User: How does a nanobody grip a surface where greasy valines and leucines on strands lie among charged side chains and loops? The target is a regulatory protein from Micrococcales.

Target: MRQIPVDQAALGGLVAVGVRPKMIRPDGGQGEPHQKGNADGLPVWSVEVLRRGDAEEASELLNVSVASSTRPEADGPVTFSGLAGIPWNFNGKSGVAFVAAGVSPASGSGRQGSKPGAEG

Starting nanobody, numbered sequentially along the chain: EVQLVESGGGLVQPGGSLRLSCVGSGRGIPFVLSGWYRQAPGQEPEFLARILESGSTSYADSVKGRFTISRDLAKSTVYLQMDYLKPEDTAVYYCNALPESELRLAWGQGTQVTVSS

A model of the two together, with the target as the first chain:
Amino acid sequence: MRQIPVDQAALGGLVAVGVRPKMIRPDGGQGEPHQKGNADGLPVWSVEVLRRGDAEEASELLNVSVASSTRPEADGPVTFSGLAGIPWNFNGKSGVAFVAAGVSPASGSGRQGSKPGAEG
Amino acid sequence: EVQLVESGGGLVQPGGSLRLSCVGSGRGIPFVLSGWYRQAPGQEPEFLARILESGSTSYADSVKGRFTISRDLAKSTVYLQMDYLKPEDTAVYYCNALPESELRLAWGQGTQVTVSS
Repeated sequence: MRQIPVDQAALGGLVAVGVRPKMIRPDGGQGEPHQKGNADGLPVWSVEVLRRGDAEEASELLNVSVASSTRPEADGPVTFSGLAGIPWNFNGKSGVAFVAAGVSPASGSGRQGSKPGAEG
Repeated sequence: EVQLVESGGGLVQPGGSLRLSCVGSGRGIPFVLSGWYRQAPGQEPEFLARILESGSTSYADSVKGRFTISRDLAKSTVYLQMDYLKPEDTAVYYCNALPESELRLAWGQGTQVTVSS
């Protein structure tokens, strides 16, 4: 599966609005759900972020998968490390899954242009 | 100040239906997004559904096909139609919304839904 790097700055800032364990349910929804693990056995979380729109595009929610031993603390402005898209095609449907190596608070510092200069 | 008030909860038999309402007031309306979560005792909150200002919706797999989110922009109200209710749906249901100029969600106080025979 090919990962396509995403220029996060071009998305115009991302606001986390939810963090959920990424659940999978075997047997077409009949089995007990459990949290997905990555290849290293780390729990996978779905971080829901708002990409704010403008006059040309409506605002949009993205779900970004992040593997972490603990629930990421993501509320409000965030920055992802290693943000990438993974195209998928399954049963005649297609889309893009988003993944990242990590997530951290932007604290308003992830936005261009309005932050005062660095202070001590 | 943004306020969200849920209503429509109550006791219902398995297989029944309820319609929850979430009325918003204050500055920042319409909301960029609105959604529904629920929390059962001793559990983490569970995402159920969301709707963007554009009308785009998404649902958790656990409720897809049974729950429907909708809205009335003129009334600043978001709805959750819940059909084919099961005892496992018993929880406090919360709405949330992100006002246009805010960086954090506003949450309602919650409304209890109990599904019991």

Advisor: It has to cover nonpolar patches without stranding charges away from water. Nothing here is measured; all structures and binding effects are computed.

User: The first round introduces S101->Q and R104->K in CDR3. Binder S101 has no steady contact, while R104 makes a salt bridge and a backbone hydrogen bond with target D75. What happens to binding?

Advisor: Predicted binding stays put, so the start remains the running best. Q101 finds no partner, and K104 rests against target Q112 instead. The D75 link seems dispensable here.

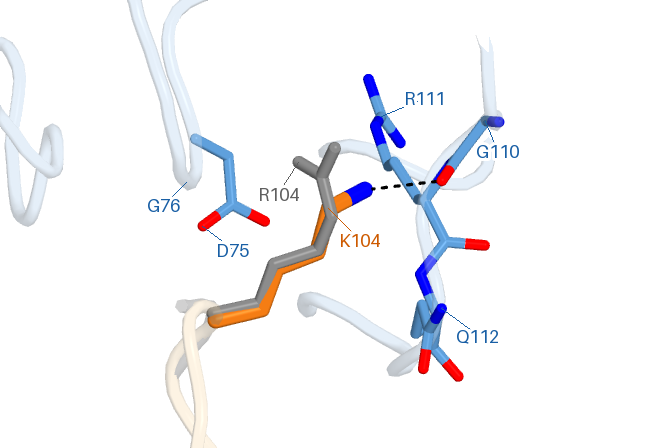
R104->K near target D75 and Q112, with the old binder overlaid on the new pose, the old side chain gray, the new orange and target residues blue. Throughout, dashed lines are the polar contacts of just the one model drawn; some don't hold up in repeat predictions, and the text doesn't count them.

User: What if the binder carries S54->I and R104->M? Its S54, in CDR2, grazes target A58, and R104 pairs with target D75.

Advisor: Binding probably deteriorates, and neither is kept. The model cannot place this variant reliably. Both substitutions make polar positions greasy, and either could be responsible.

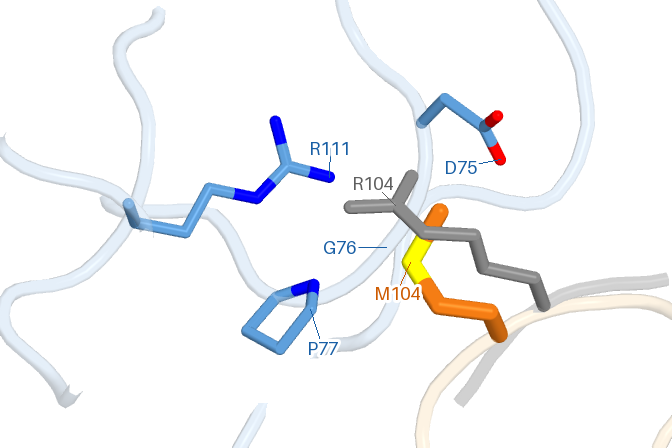
R104->M with target D75, G76, P77 and R111.

User: At those same positions, beside target A58 and D75, is the S54->R, R104->N variant a stronger binder?

Advisor: No, it is predicted to bind about as well, so the start stands. Binder R54 leans on target A58 and hydrogen-bonds to the target's D54 backbone, while N104 bonds to the backbone of target G110. New polar contacts may offset the lost salt bridge.

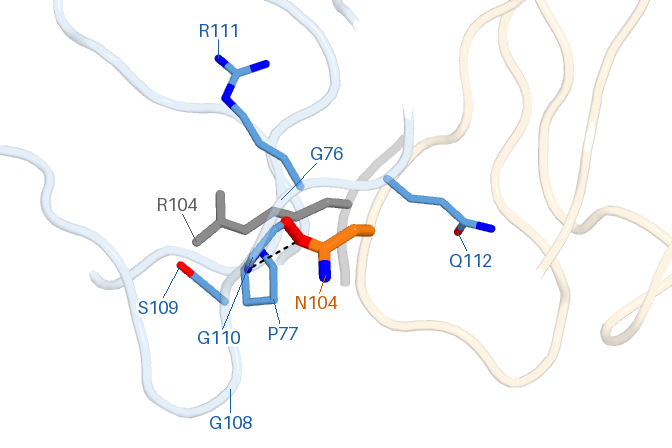
R104->N near target G110 and R111, with the old binder overlaid on the new pose.

User: Binder V32 in CDR1 touches target L50, E100 hydrogen-bonds to the backbone of target R52, and L105 meets target V17. Would dropping V32->R, E100->M and L105->I mean missing a better binder?

Advisor: No, drop them; predicted binding declines, and no dependable complex emerges. An arginine beside target L50 and R52 could be poorly accommodated, but three changes obscure the cause.

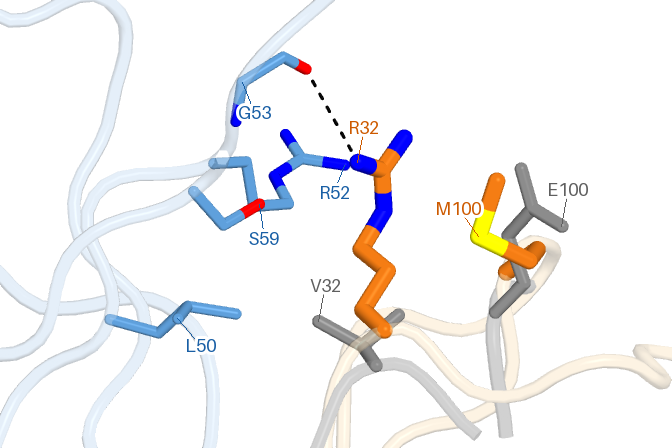
V32->R and E100->M with target L50, R52 and S59.

User: Do S54->F and L105->I make the association less stable? The old residues skim target A58 and sit against target V17, respectively.

Advisor: Yes, the modelled association is less stable and its geometry uncertain, so both are discarded. Hydrophobes at binder 54 and isoleucine at 105 each recur in setbacks, but neither is tested alone.

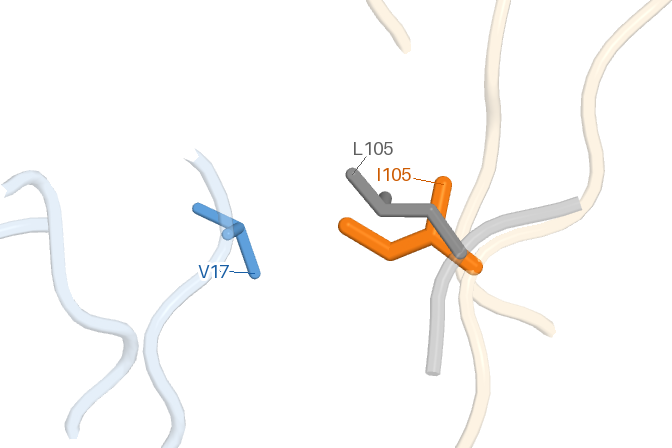
L105->I beside target V17, with the variant overlaid on the earlier pose.

User: Binder V32 contacts target L50, binder L52 in CDR2 covers target E60 and L61, and E100 holds the backbone of target R52. Do V32->I, L52->V and E100->L lose or gain affinity?

Advisor: They lose predicted affinity, leaving no trustworthy pose, and the start stays. Valine may be too short to reach target L61, or leucine may be unwelcome beside the target's arginine.

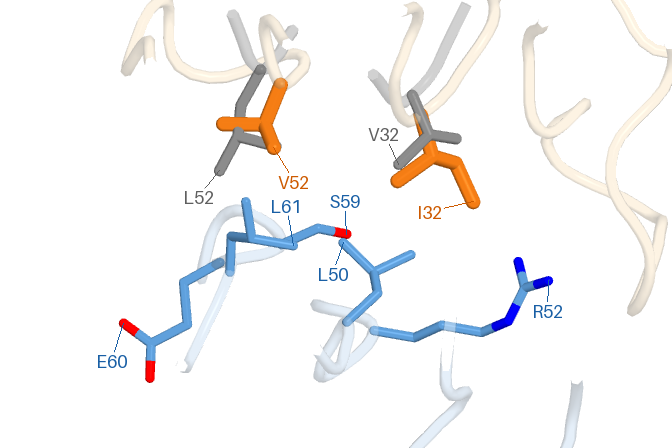
V32->I and L52->V with target L50, R52, E60 and L61.

User: This round introduces P30->K and V32->L in CDR1. Binder P30 has no lasting contact, and V32 touches target L50. What does binding do?

Advisor: Predicted binding increases greatly, making this the running best. L32 spans target L50 and R52, while K30 stays unengaged. As the pose shifts, binder E100 gains a salt bridge with target R52 and L103 reaches target V15, although the binder's framework loses contacts with target R20 and R71. Leucine's reach may help, but removing proline could also reshape the loop.

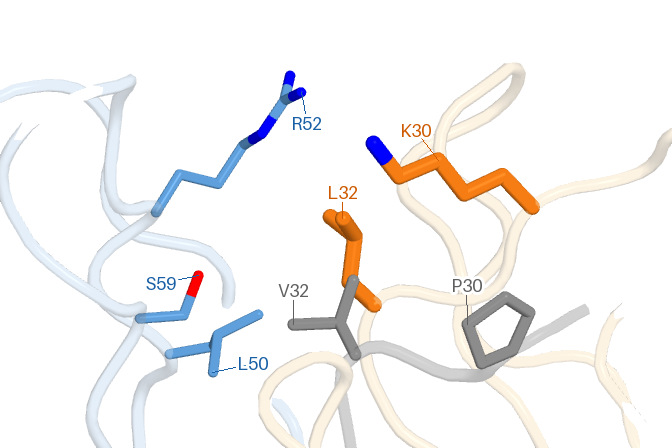
V32->L and P30->K with target L50, R52 and S59.

User: What happens with L33->A, L52->F and L98->Y? Binder L33 lies against target V17 and L50, L52 against target L61, and L98, in CDR3, against target V15.

Advisor: Binding probably deteriorates sharply, with no credible docking, so none carries forward. Alanine likely leaves a hollow over the nonpolar strands, while the rings may crowd spaces that suit leucine.

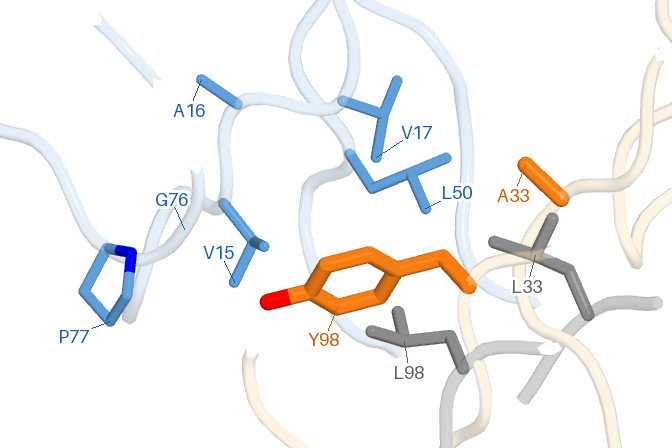
L98->Y and L33->A with target V15, V17 and L50.

User: Binder L32 contacts target L50 and R52, and L103 contacts target V15 and P77. Is the L32->K, L103->I variant stronger?

Advisor: No, it is predicted to be much weaker and is set aside. Its placement is unresolved. Lysine would bring positive charge near target R52, and isoleucine's earlier branch may fit poorly.

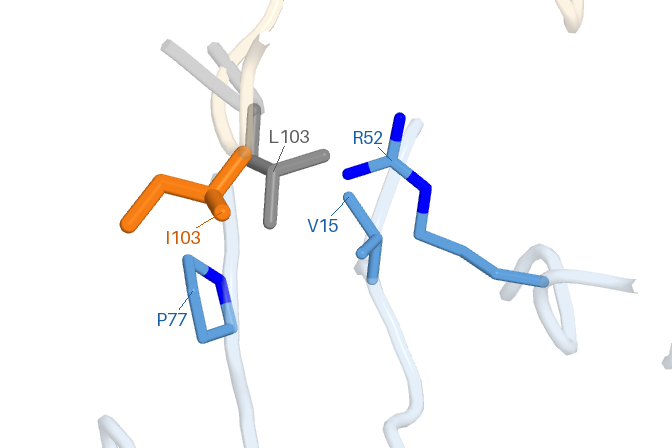
L103->I with target V15, R52 and P77.

User: I'm tempted to skip G28->N and L98->I. Binder G28, in CDR1, has no steady partner, and L98 touches target V15. Would I miss a better binder?

Advisor: Yes, keep them; predicted binding is better, and this becomes the running best. I98 touches target L50 as well as V15, while N28 remains free. Binder R104 adds target G76, and L103 leaves target P77. Isoleucine may fill the nonpolar patch better, though a loop effect from N28 is possible.

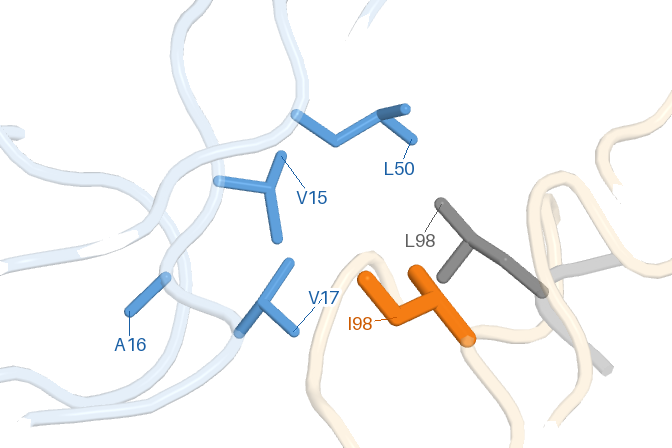
L98->I with target V15, V17 and L50.

User: Binder L33 now covers target V17, L50 and L61, and L105 meets target V17. Do L33->Y and L105->V destabilize the association?

Advisor: Yes, it is computed to be less stable, so the running best holds. Y33 keeps the same partners, but V105 only brushes target V15, A16, D75 and G76. Binder R104 loses its salt bridge to target D75, which W107 now hydrogen-bonds. CDR3 may sit less snugly in this combination.

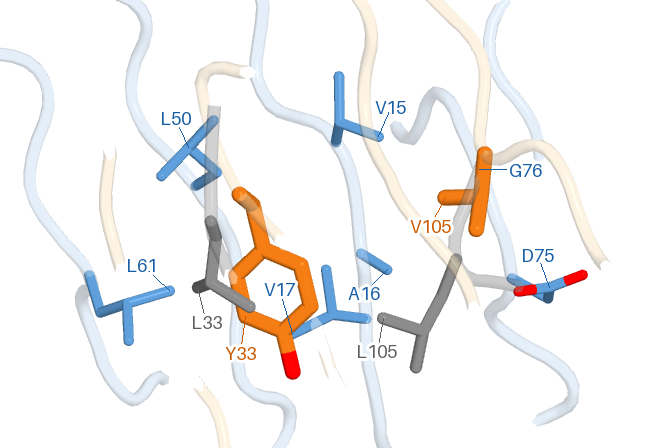
L33->Y and L105->V with target V17, L50, L61 and D75.

User: Do L32->M and L33->R gain or lose affinity? These leucines together cover target V17, L50, R52 and L61.

Advisor: They lose a great deal of predicted affinity and are not kept. No convincing arrangement is found. Burying arginine's charge against valine and leucines is a plausible cost, though methionine may contribute.

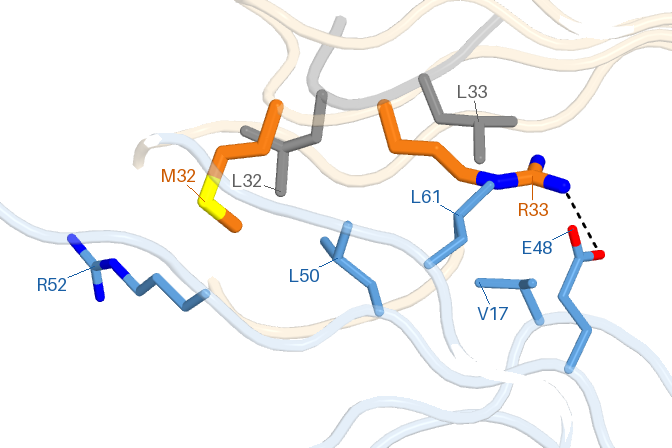
L33->R and L32->M with target V17, L50, R52 and L61.

User: Now I introduce L33->Y, E102->S and L105->V. Binder L33 touches target V17, L50 and L61, L105 touches target V17, and E102, in CDR3, has no steady contact. What happens?

Advisor: Predicted binding increases, and all three join the running best. Y33 lies on target V17 and L61, V105 sits against V17, and binder E53 gains a salt bridge with target R52. Binder I98 trades target L50 for V17. Only E102->S separates this from the earlier Y33, V105 variant, so it makes the difference in this background. S102 has no steady contact either, so the effect is presumably indirect, perhaps through loop shape or charge.

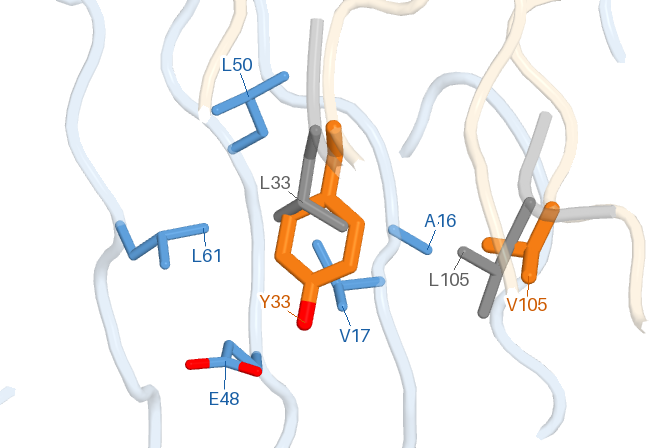
L33->Y and L105->V with target V17, L50 and L61.

User: What happens when the binder carries L32->F and L103->Y? L32 rests on target L50 and R52, and L103 on target V15 and P77.

Advisor: Binding probably deteriorates severely, so both leucines stay. The pose moves, F32 keeps only target R52, and Y103 leaves its nonpolar partners to hydrogen-bond with that arginine. Binder E53 and E100 lose their salt bridges to it, suggesting that the rings displace a better arrangement.

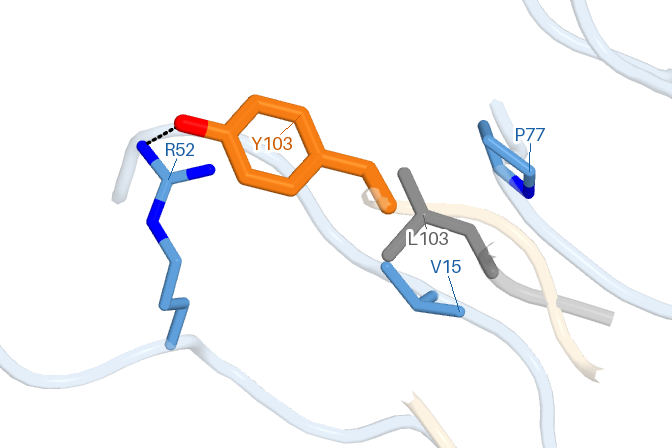
L103->Y with target V15, R52 and P77.

User: Is the L32->Y, R50->Q variant stronger? Binder L32 touches target L50 and R52, while binder R50, in CDR2, forms a salt bridge with target E48 and leans on target L61.

Advisor: No, it is far weaker in the prediction and is rejected. Y32 keeps both neighbours, and Q50 still touches target L61 but offers E48 only a hydrogen bond. The binder shifts and again loses its salt bridges to target R52. Ring bulk, the missing charge or both may be responsible.

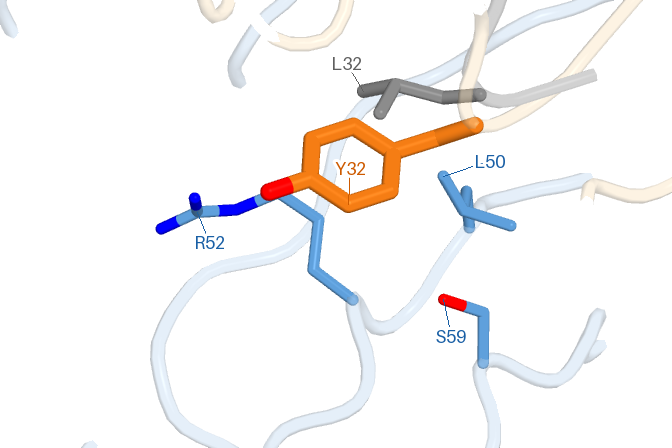
L32->Y with target L50, R52 and S59.

User: Binder L52 touches target L61, and R104 lies along target D75, G76 and R111, pairing with D75. Would dropping L52->K and R104->Y forfeit a better binder?

Advisor: No, drop them; expected binding falls steeply, and the model settles on no reliable pose. Lysine puts charge against a leucine, and tyrosine swaps a flexible charged chain for a ring. Their effects cannot be separated.

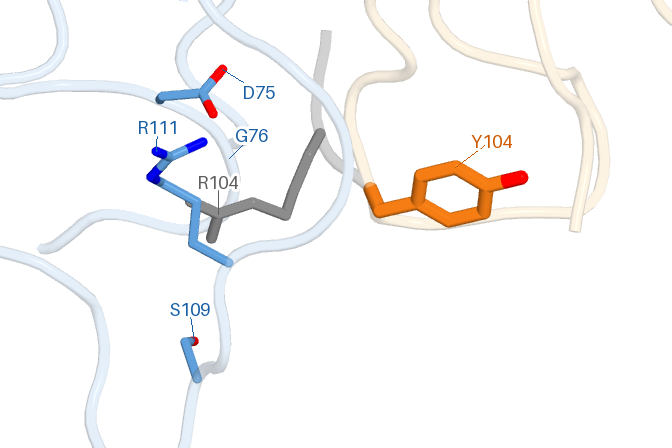
R104->Y with target D75, G76, S109 and R111.

User: Which design is best overall?

Advisor: The one carrying G28->N, P30->K, V32->L, L33->Y, L98->I, E102->S and L105->V. It is predicted to bind far better than the start, with a confidently modelled interface.

Final nanobody: EVQLVESGGGLVQPGGSLRLSCVGSGRNIKFLYSGWYRQAPGQEPEFLARILESGSTSYADSVKGRFTISRDLAKSTVYLQMDYLKPEDTAVYYCNAIPESSLRVAWGQGTQVTVSS

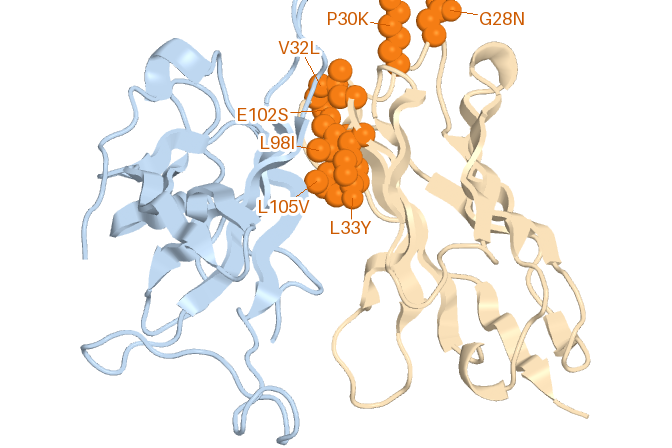
The whole final complex, with the target pale blue, the binder pale orange and side chains that differ from the start as orange spheres.

User: What does this target want from a binder?

Advisor: The predictions favor nonpolar cover over target V15, V17, L50 and L61, supplied by binder L32, Y33, L52, I98, L103 and V105. Leucine is preferred at 32, 52 and 103, and isoleucine at 98. Y33 with V105 is favored when serine replaces glutamate at 102.

Around that patch, they favor complementary charges: binder E53 and E100 for target R52, binder R50 for target E48, and framework E44 for target R71. Binder R104 pairs with target D75, though other polar residues are tolerated there in the starting background.

They disfavor designs with positive charge at binder 32, 33 or 52, rings at 32, 52, 98 or 103, alanine at 33, isoleucine at 105, or greasy replacements at 54, 100 and 104. Those warnings come from combined substitutions, so each is provisional.